# Side-chain edits in a nanobody against Binding partner of ACD11 1

The site addressed here, on Binding partner of ACD11 1 from flowering plants, sets exposed aromatic and aliphatic side chains among acidic residues and open backbone. A binder must cover the nonpolar surface without stripping nearby polar groups of their hydrogen-bond partners. All structures and effects described below come from computation, not from experiment.

Target sequence: MSVTTVKVSNVSLSAPEQHVEGYFSFSGEIEYVEMRSGDESSKIAYVTFKDSQGADNALLLSDAKIDGQSVVIAAATDYQLPPAASDPQESAGGSRSALQKVFSKRLQRKQEILA

Starting nanobody (VHH): QVQLVESGGGLVQPGGSLRLSCAASGSIFSDALMGWYRQAPGKQRELVAHIVFGDSTAYADSVKGRFTISRDNAKNTVYLQMNSLKPEDTAVYYCNERRGYFGGGPSRSGKFYSSWGQGTQVTVSS

Computed backbone of the complex, before any changes:
Amino acid sequence: MSVTTVKVSNVSLSAPEQHVEGYFSFSGEIEYVEMRSGDESSKIAYVTFKDSQGADNALLLSDAKIDGQSVVIAAATDYQLPPAASDPQESAGGSRSALQKVFSKRLQRKQEILA
Amino acid sequence: QVQLVESGGGLVQPGGSLRLSCAASGSIFSDALMGWYRQAPGKQRELVAHIVFGDSTAYADSVKGRFTISRDNAKNTVYLQMNSLKPEDTAVYYCNERRGYFGGGPSRSGKFYSSWGQGTQVTVSS
Repeated sequence: MSVTTVKVSNVSLSAPEQHVEGYFSFSGEIEYVEMRSGDESSKIAYVTFKDSQGADNALLLSDAKIDGQSVVIAAATDYQLPPAASDPQESAGGSRSALQKVFSKRLQRKQEILA
Repeated sequence: QVQLVESGGGLVQPGGSLRLSCAASGSIFSDALMGWYRQAPGKQRELVAHIVFGDSTAYADSVKGRFTISRDNAKNTVYLQMNSLKPEDTAVYYCNERRGYFGGGPSRSGKFYSSWGQGTQVTVSS
């Protein structure tokens, strides 16, 4: 079975989950991001894609830096997706207005310029 | 509502340089997730480089060390500086912005949407 999850090591302690999710959104559609403790000066992110193509794309990135800090991306062959993450509840948050530019309520800045 | 306009393409000899620009209009740019893709004739569109929050960057291996992505939030513009150009860099280059909803926990995944520019042709030939 092809790997759908990558392990991202050496993630800055200050990098929020949203920066990791946005970063890897260019590799493929993401199912779930789990943040864990790394060593004393870094954390680890497990990024699970909906298919193996997303993980394959992420493994091909070069010079990967998140929030100014170089990260290491490797296949996570023994990672198990939590059951709740595999069955997301929302497809959409009710009706959408004509403007589809929405940042999550959990973004650091509530700038809705946008866009 | 975001409109993306690429510029800076053209014909250049091998070893030359070009700087592509992608101007975003309509909305404030500061948290945008931006990337450059390219598509050569007969090939699939491929990611070249991306730049996201806090100027977090990544590059395709084929352009590492030759291309640099950057942005100027005051001008709502993303740049791709392309040095040491090779004939295999010949392609239409597309600017891409991703926006959407971030995931909120184990039971929710995020969703992202792409907006694309119309592209700018880069031709590397003698």

Numbering runs sequentially along each chain and follows no antibody scheme. In the starting model, the binder's CDR1, CDR2 and framework surround target Tyr23 and Phe26, while CDR3 reaches toward target Glu21. Each step edits the best design so far, and only predicted improvements are carried forward.

## Step 1: S107P + R108H + F112L

Predicted binding after S107P + R108H + F112L is far worse than that of the starting design. In CDR3, Pro107 loses the serine's contact with target Ala84, and His108 only grazes target Glu17 and Glu21. Phe112 packs against target Glu21 and Ser25, whereas leucine merely brushes Ser25. The pose shifts, and binder Arg98 loses a hydrogen bond to Ser25. Reduced packing or a stiffened loop may contribute, but no edit is isolated.

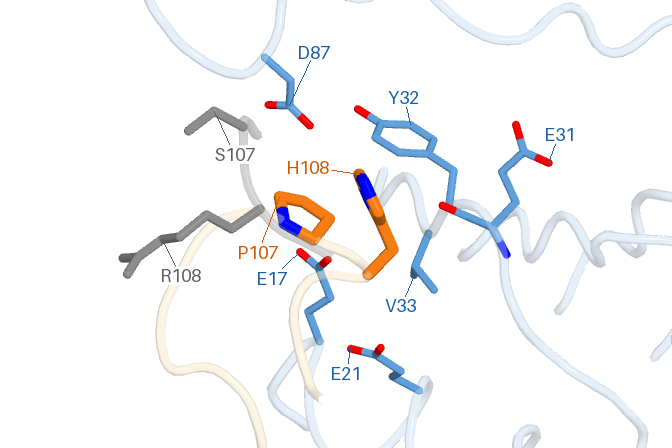
R108H and S107P near target Glu17, Glu21, Glu31 and Tyr32, with old side chains gray, new ones orange and target residues blue. Throughout, dashed lines are the polar contacts of just the one model drawn; a bond that most other predictions lack is treated as absent in the text.

## Step 2: P106V

Variant P106V has a predicted affinity matching that of the starting design. Pro106 in CDR3 rests against target Tyr32, while valine finds no steady partner in the shifted pose. The proline contact therefore seems dispensable.

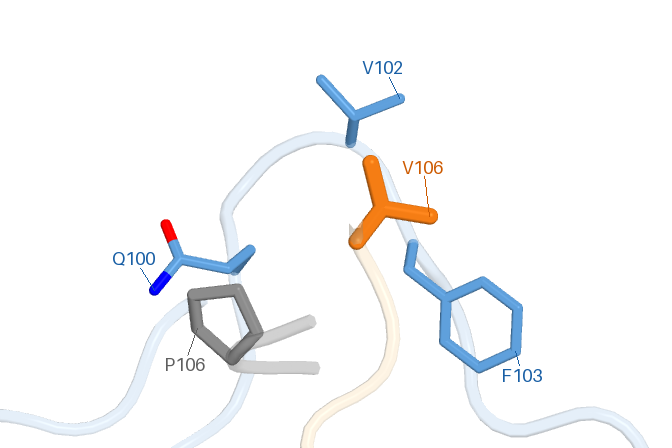
P106V with target Gln100, Val102 and Phe103.

## Step 3: F102A

F102A is expected to lower affinity for the target. The CDR3 phenylalanine packs against target Gln18 and Glu21; alanine reaches neither, and the pose moves. Removing so much side chain may cost buried surface or alter the loop's shape.

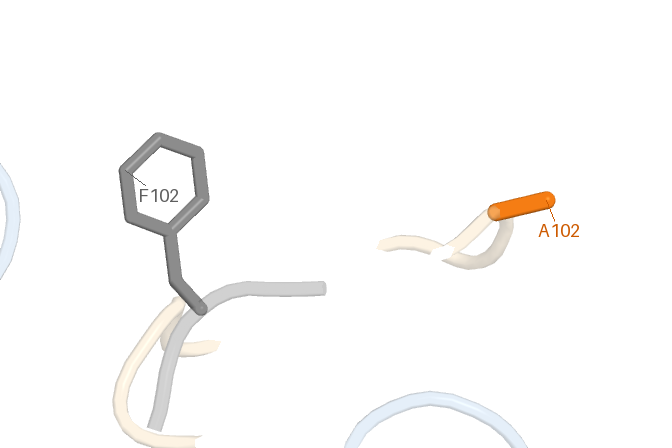
F102A, with no target residue near enough to be drawn.

## Step 4: F53S + R98K

The predicted effect of F53S + R98K on binding is positive, and both edits are carried forward. Ser53 in CDR2 touches target His19, as the phenylalanine does. Lys98 in CDR3 keeps the arginine's packing on target Ser25 and Phe26 but gives up its hydrogen bonds to Ser25. As the pose adjusts, binder Asp61 gains a backbone hydrogen bond with target Leu60. Slimmer side chains may let the surfaces settle together, although neither edit can be credited alone.

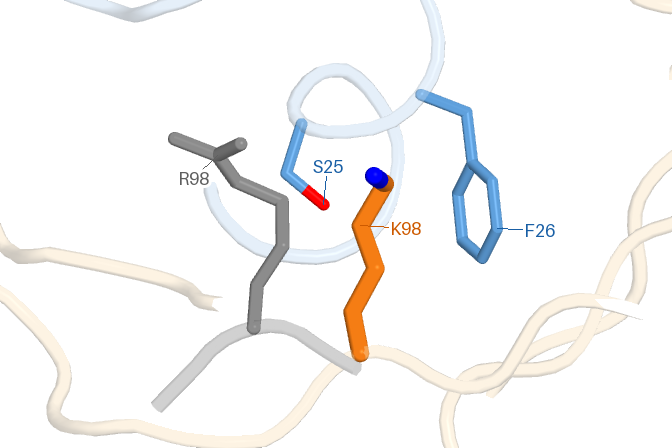
R98K beside target Ser25 and Phe26.

## Step 5: H50W + N96S + G110F

For H50W + N96S + G110F, the prediction is that binding deteriorates sharply. Before the edits, His50 in CDR2 hydrogen-bonds to the backbone of target Tyr23 and packs among Tyr23, Phe26 and Leu61. In CDR3, Asn96 brushes target Phe26, and the Gly110 backbone bonds to target Glu21. The variant cannot be placed reliably, so its contacts are unknown. Crowding by either new aromatic ring is plausible but unproven.

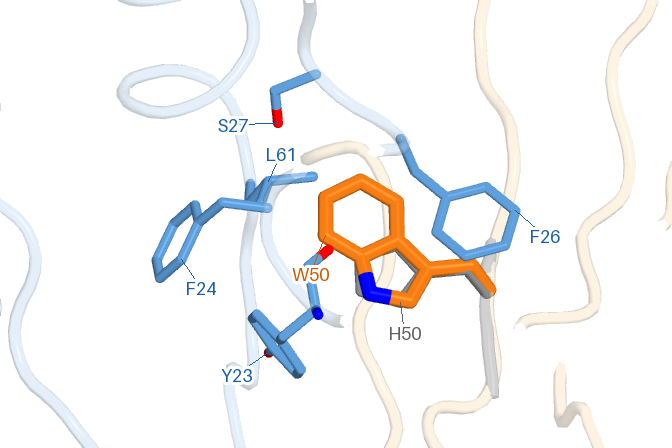
H50W laid onto the earlier pose, among target Tyr23, Phe26 and Leu61.

## Step 6: A58G

A58G gives a predicted gain and is carried forward. Ala58 in CDR2 packs against target Tyr23, Leu61 and Ala64, whereas glycine only skims Tyr23 and residues 61–63. Lighter contact does not itself explain an improvement. Because binder Thr57 and Tyr59 form backbone hydrogen bonds with this target loop, removing the methyl group between them may ease the pairing.

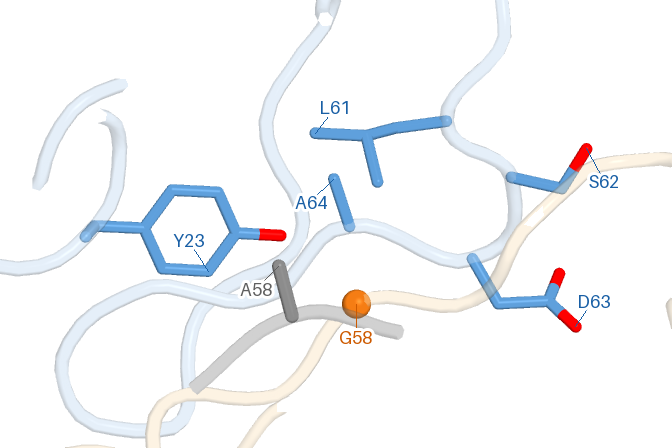
A58G against target Tyr23 and residues Leu61 to Ala64.

## Step 7: V52T + S109G + G110S

Predicted binding after V52T + S109G + G110S is better than that of the best design so far, and all are retained. Thr52 in CDR2, similar in shape to valine, keeps the packing on target Tyr23 and Phe26 and adds Gly22. In CDR3, Gly109 gives up the serine's hydrogen bonding to the backbone of target Ile30 and Glu31. Ser110 bonds to target Glu21 through its side chain, where glycine uses its backbone.

The pose shifts, bringing binder Ser53 onto target His19 while breaking the bonds from binder Tyr37 to target Phe26 and from binder Asp61 to target Leu60. A closer fit along the target helix may be responsible, but the contributions are not separated.

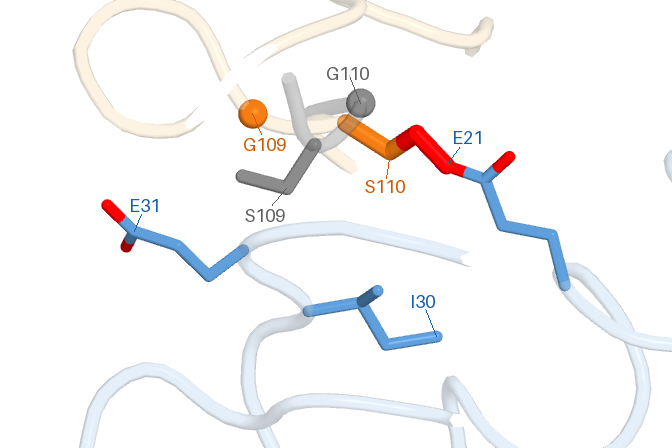
S109G and G110S near target Glu21, Ile30 and Glu31.

## Step 8: G103F + G105S + S110N

Variant G103F + G105S + S110N shows computed affinity level with the best design so far. Within CDR3, Phe103 gains packing on target Lys101 and Arg106, while Ser105 loses the glycine's faint contact with target Tyr32. Asn110 engages target Glu21 through both backbone and side chain. Binder Phe102, however, leaves target Gln18 and Glu21, so gains and losses may cancel.

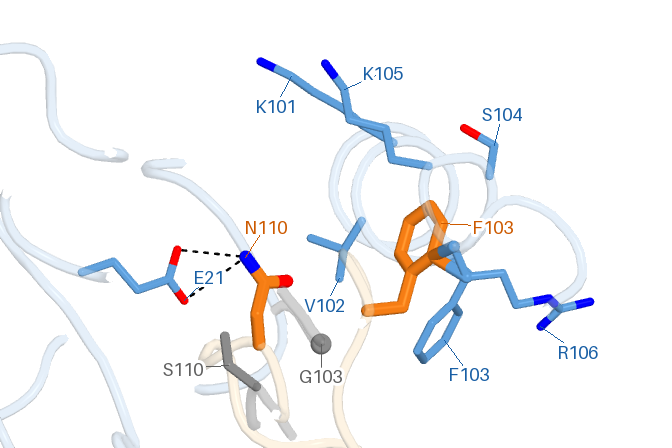
G103F and S110N with target Glu21 and residues Lys101 to Arg106.

## Step 9: F102L + G105K

F102L + G105K is expected to leave affinity intact. Leu102 loses the ring's packing on target Gln18 and Glu21, and Lys105 has no steady partner. In the shifted pose, binder Arg108 gains contacts with target Glu31 and the Pro82 backbone. Leucine is tolerated here despite losing the same contacts as alanine in step 3, so those contacts alone do not explain the earlier loss.

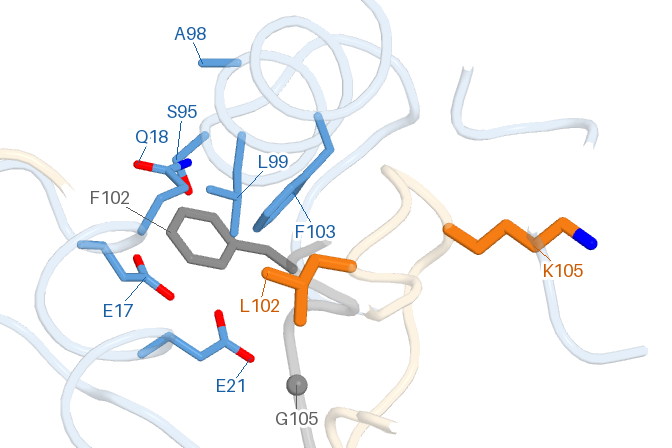
F102L and G105K with target residues including Glu17, Gln18 and Glu21.

## Step 10: P106S + S110G

The modelled effect of P106S + S110G on binding is neutral. Ser106 grazes target Tyr32, Ala84 and Ala85, where proline now has no steady contact. Gly110 returns to a backbone hydrogen bond with target Glu21, and binder Lys111 approaches the like charge of target Lys50. Either way of bonding to Glu21 appears adequate, which argues against crediting Ser110 alone for step 7.

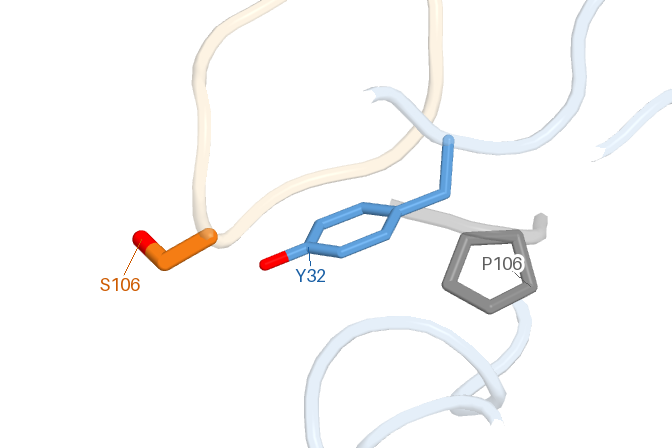
P106S near target Tyr32.

## Step 11: M34Y + Y101D + F102L

With M34Y + Y101D + F102L, predicted binding holds steady. Position 34 in CDR1 only brushes target Phe26 as either residue, and position 101 in CDR3 has no steady partner before or after. Leu102 again lets go of target Gln18 and Glu21, while binder Phe112 gains contact with target Gly22. The marginal roles of positions 34 and 101 may explain their tolerance.

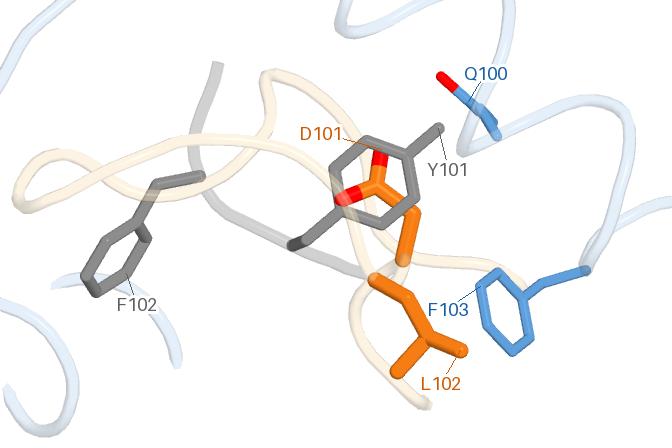
F102L and Y101D with target Gln100 and Phe103.

## Step 12: S53G

The computed verdict on S53G is neutral. Serine packs against target His19, whereas glycine lies only lightly against His19 and Asp67. This CDR2 position seems to need little side chain.

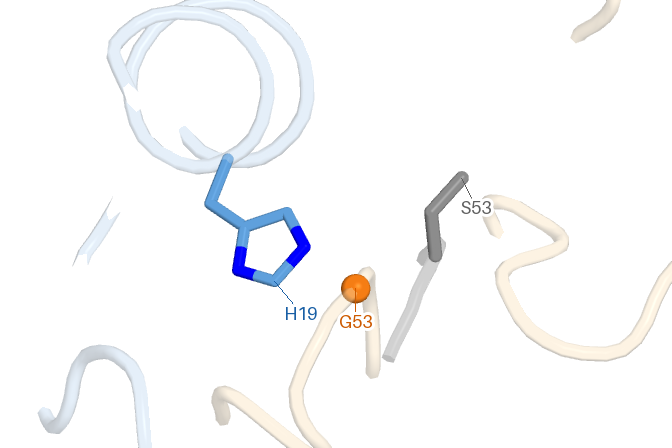
S53G beside target His19.

## Step 13: F112Y

Predicted binding after F112Y is on par with that of the best design so far. Both rings pack against target Ser25, and the added hydroxyl makes no hydrogen bond to the target. Binder Phe102 slips off target Gln18 and Glu21 without evident cost, again suggesting that this contact is optional.

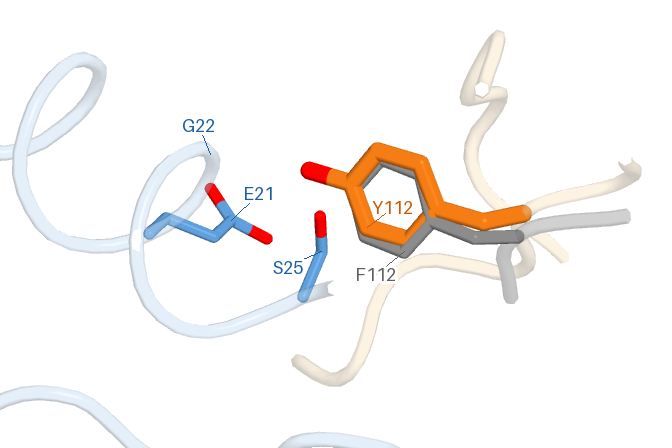
F112Y with target Glu21, Gly22 and Ser25.

## Step 14: L33N + Y101P + P106R

Variant L33N + Y101P + P106R has greatly decreased predicted affinity. Leu33 in CDR1 covers target Gly22 and Phe26, while asparagine keeps only Phe26. Positions 101 and 106 lack steady contacts before and after. Binder Tyr37 and Asp61 regain the bonds lost in step 7, but CDR2 loosens: Thr52 leaves target Phe26, Ser53 leaves His19, and Ser56 loses a hydrogen bond to Asp67. A polar amide on this nonpolar patch is a likely cause, though Pro101 could also distort CDR3.

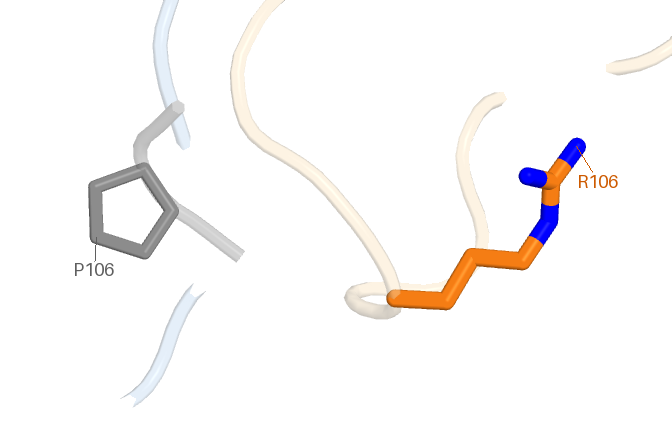
P106R, with no target residue within drawing range.

## Step 15: L33E + G104R

L33E + G104R is expected to lower affinity greatly. Glu33 still lies against target Gly22 and Phe26, and position 104 in CDR3 has no steady partner as glycine or arginine. Binder Tyr37 regains its bond to the Phe26 backbone, but the same CDR2 contacts disappear as in step 14. Burying a carboxylate against an aromatic ring is probably costly. The shared pattern implicates position 33, although it is never edited alone.

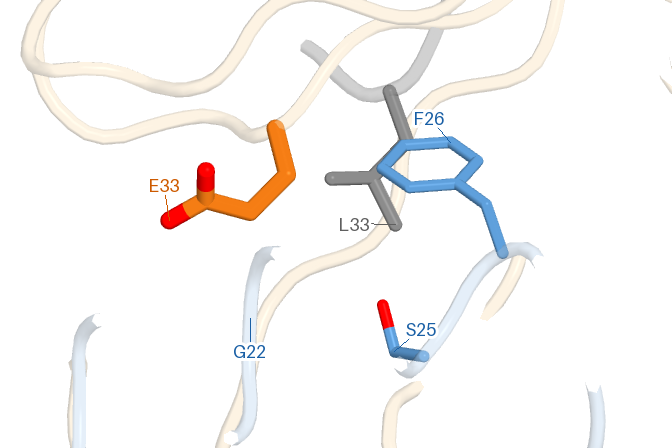
L33E against target Gly22, Ser25 and Phe26.

## Step 16: P106H + F112Y

The predicted effect of P106H + F112Y on binding is neutral. His106 gains only a glancing contact with target Pro88, and Tyr112 preserves the packing on target Ser25. This agrees with the earlier tolerance of each position.

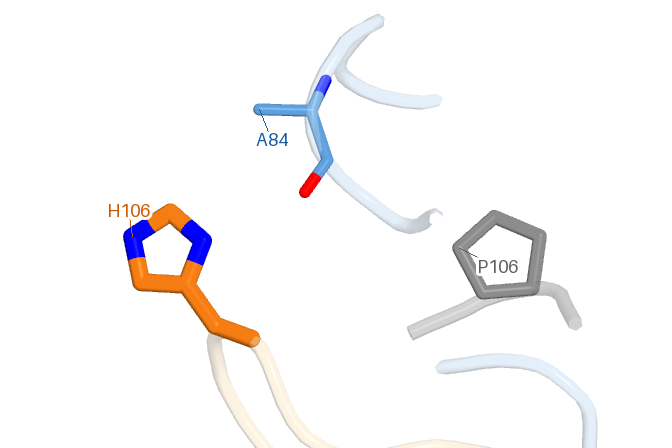
P106H near target Ala84.

## The resulting design

The best design overall is that of step 7, carrying V52T + F53S + A58G + R98K + S109G + G110S. Its interface is modelled with confidence, and its predicted binding is far better than at the start.

Final sequence: QVQLVESGGGLVQPGGSLRLSCAASGSIFSDALMGWYRQAPGKQRELVAHITSGDSTGYADSVKGRFTISRDNAKNTVYLQMNSLKPEDTAVYYCNEKRGYFGGGPSRGSKFYSSWGQGTQVTVSS

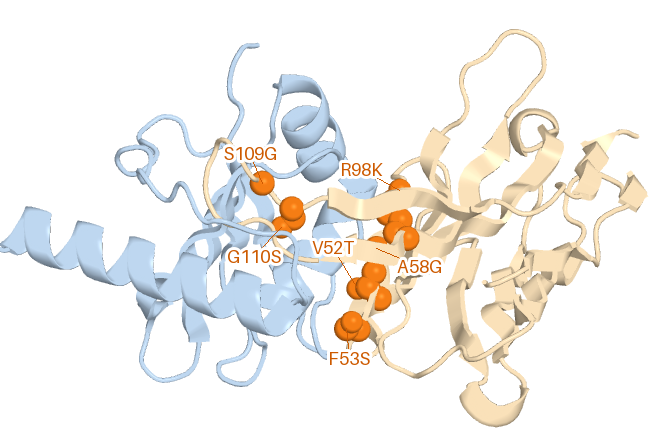
The whole final complex, with the target pale blue, the binder pale orange and changed side chains as orange spheres.

## What the target wants from a binder

The predictions favor close coverage of target Gly22, Tyr23 and Phe26. Binder Leu33, Tyr37, Leu47, His50, Thr52 and Lys98 supply it, with a nonpolar side chain apparently preferred at 33 and compact ones fitting at 50 and 52. Alongside, binder Ser56, Thr57, Tyr59 and Asp61 hydrogen-bond to the target loop from Ser62 to Asp67. Glycine is favored over alanine at binder position 58, and serine or glycine suffices at 53.

In CDR3, the models support an aromatic ring at 112 against target Ser25, a hydrogen-bond donor at 110 for target Glu21, and a sizeable hydrophobic residue at 102. Binder Arg108 forms a salt bridge with target Glu90, though its value is not tested alone. Extra contacts from binder positions 103 and 106 bring no predicted gain.

The predictions disfavor alanine at 102. On the less direct evidence of combined edits, they also disfavor polar or charged residues at 33, bulky rings at 50 and 110 together, and the combination S107P + R108H + F112L.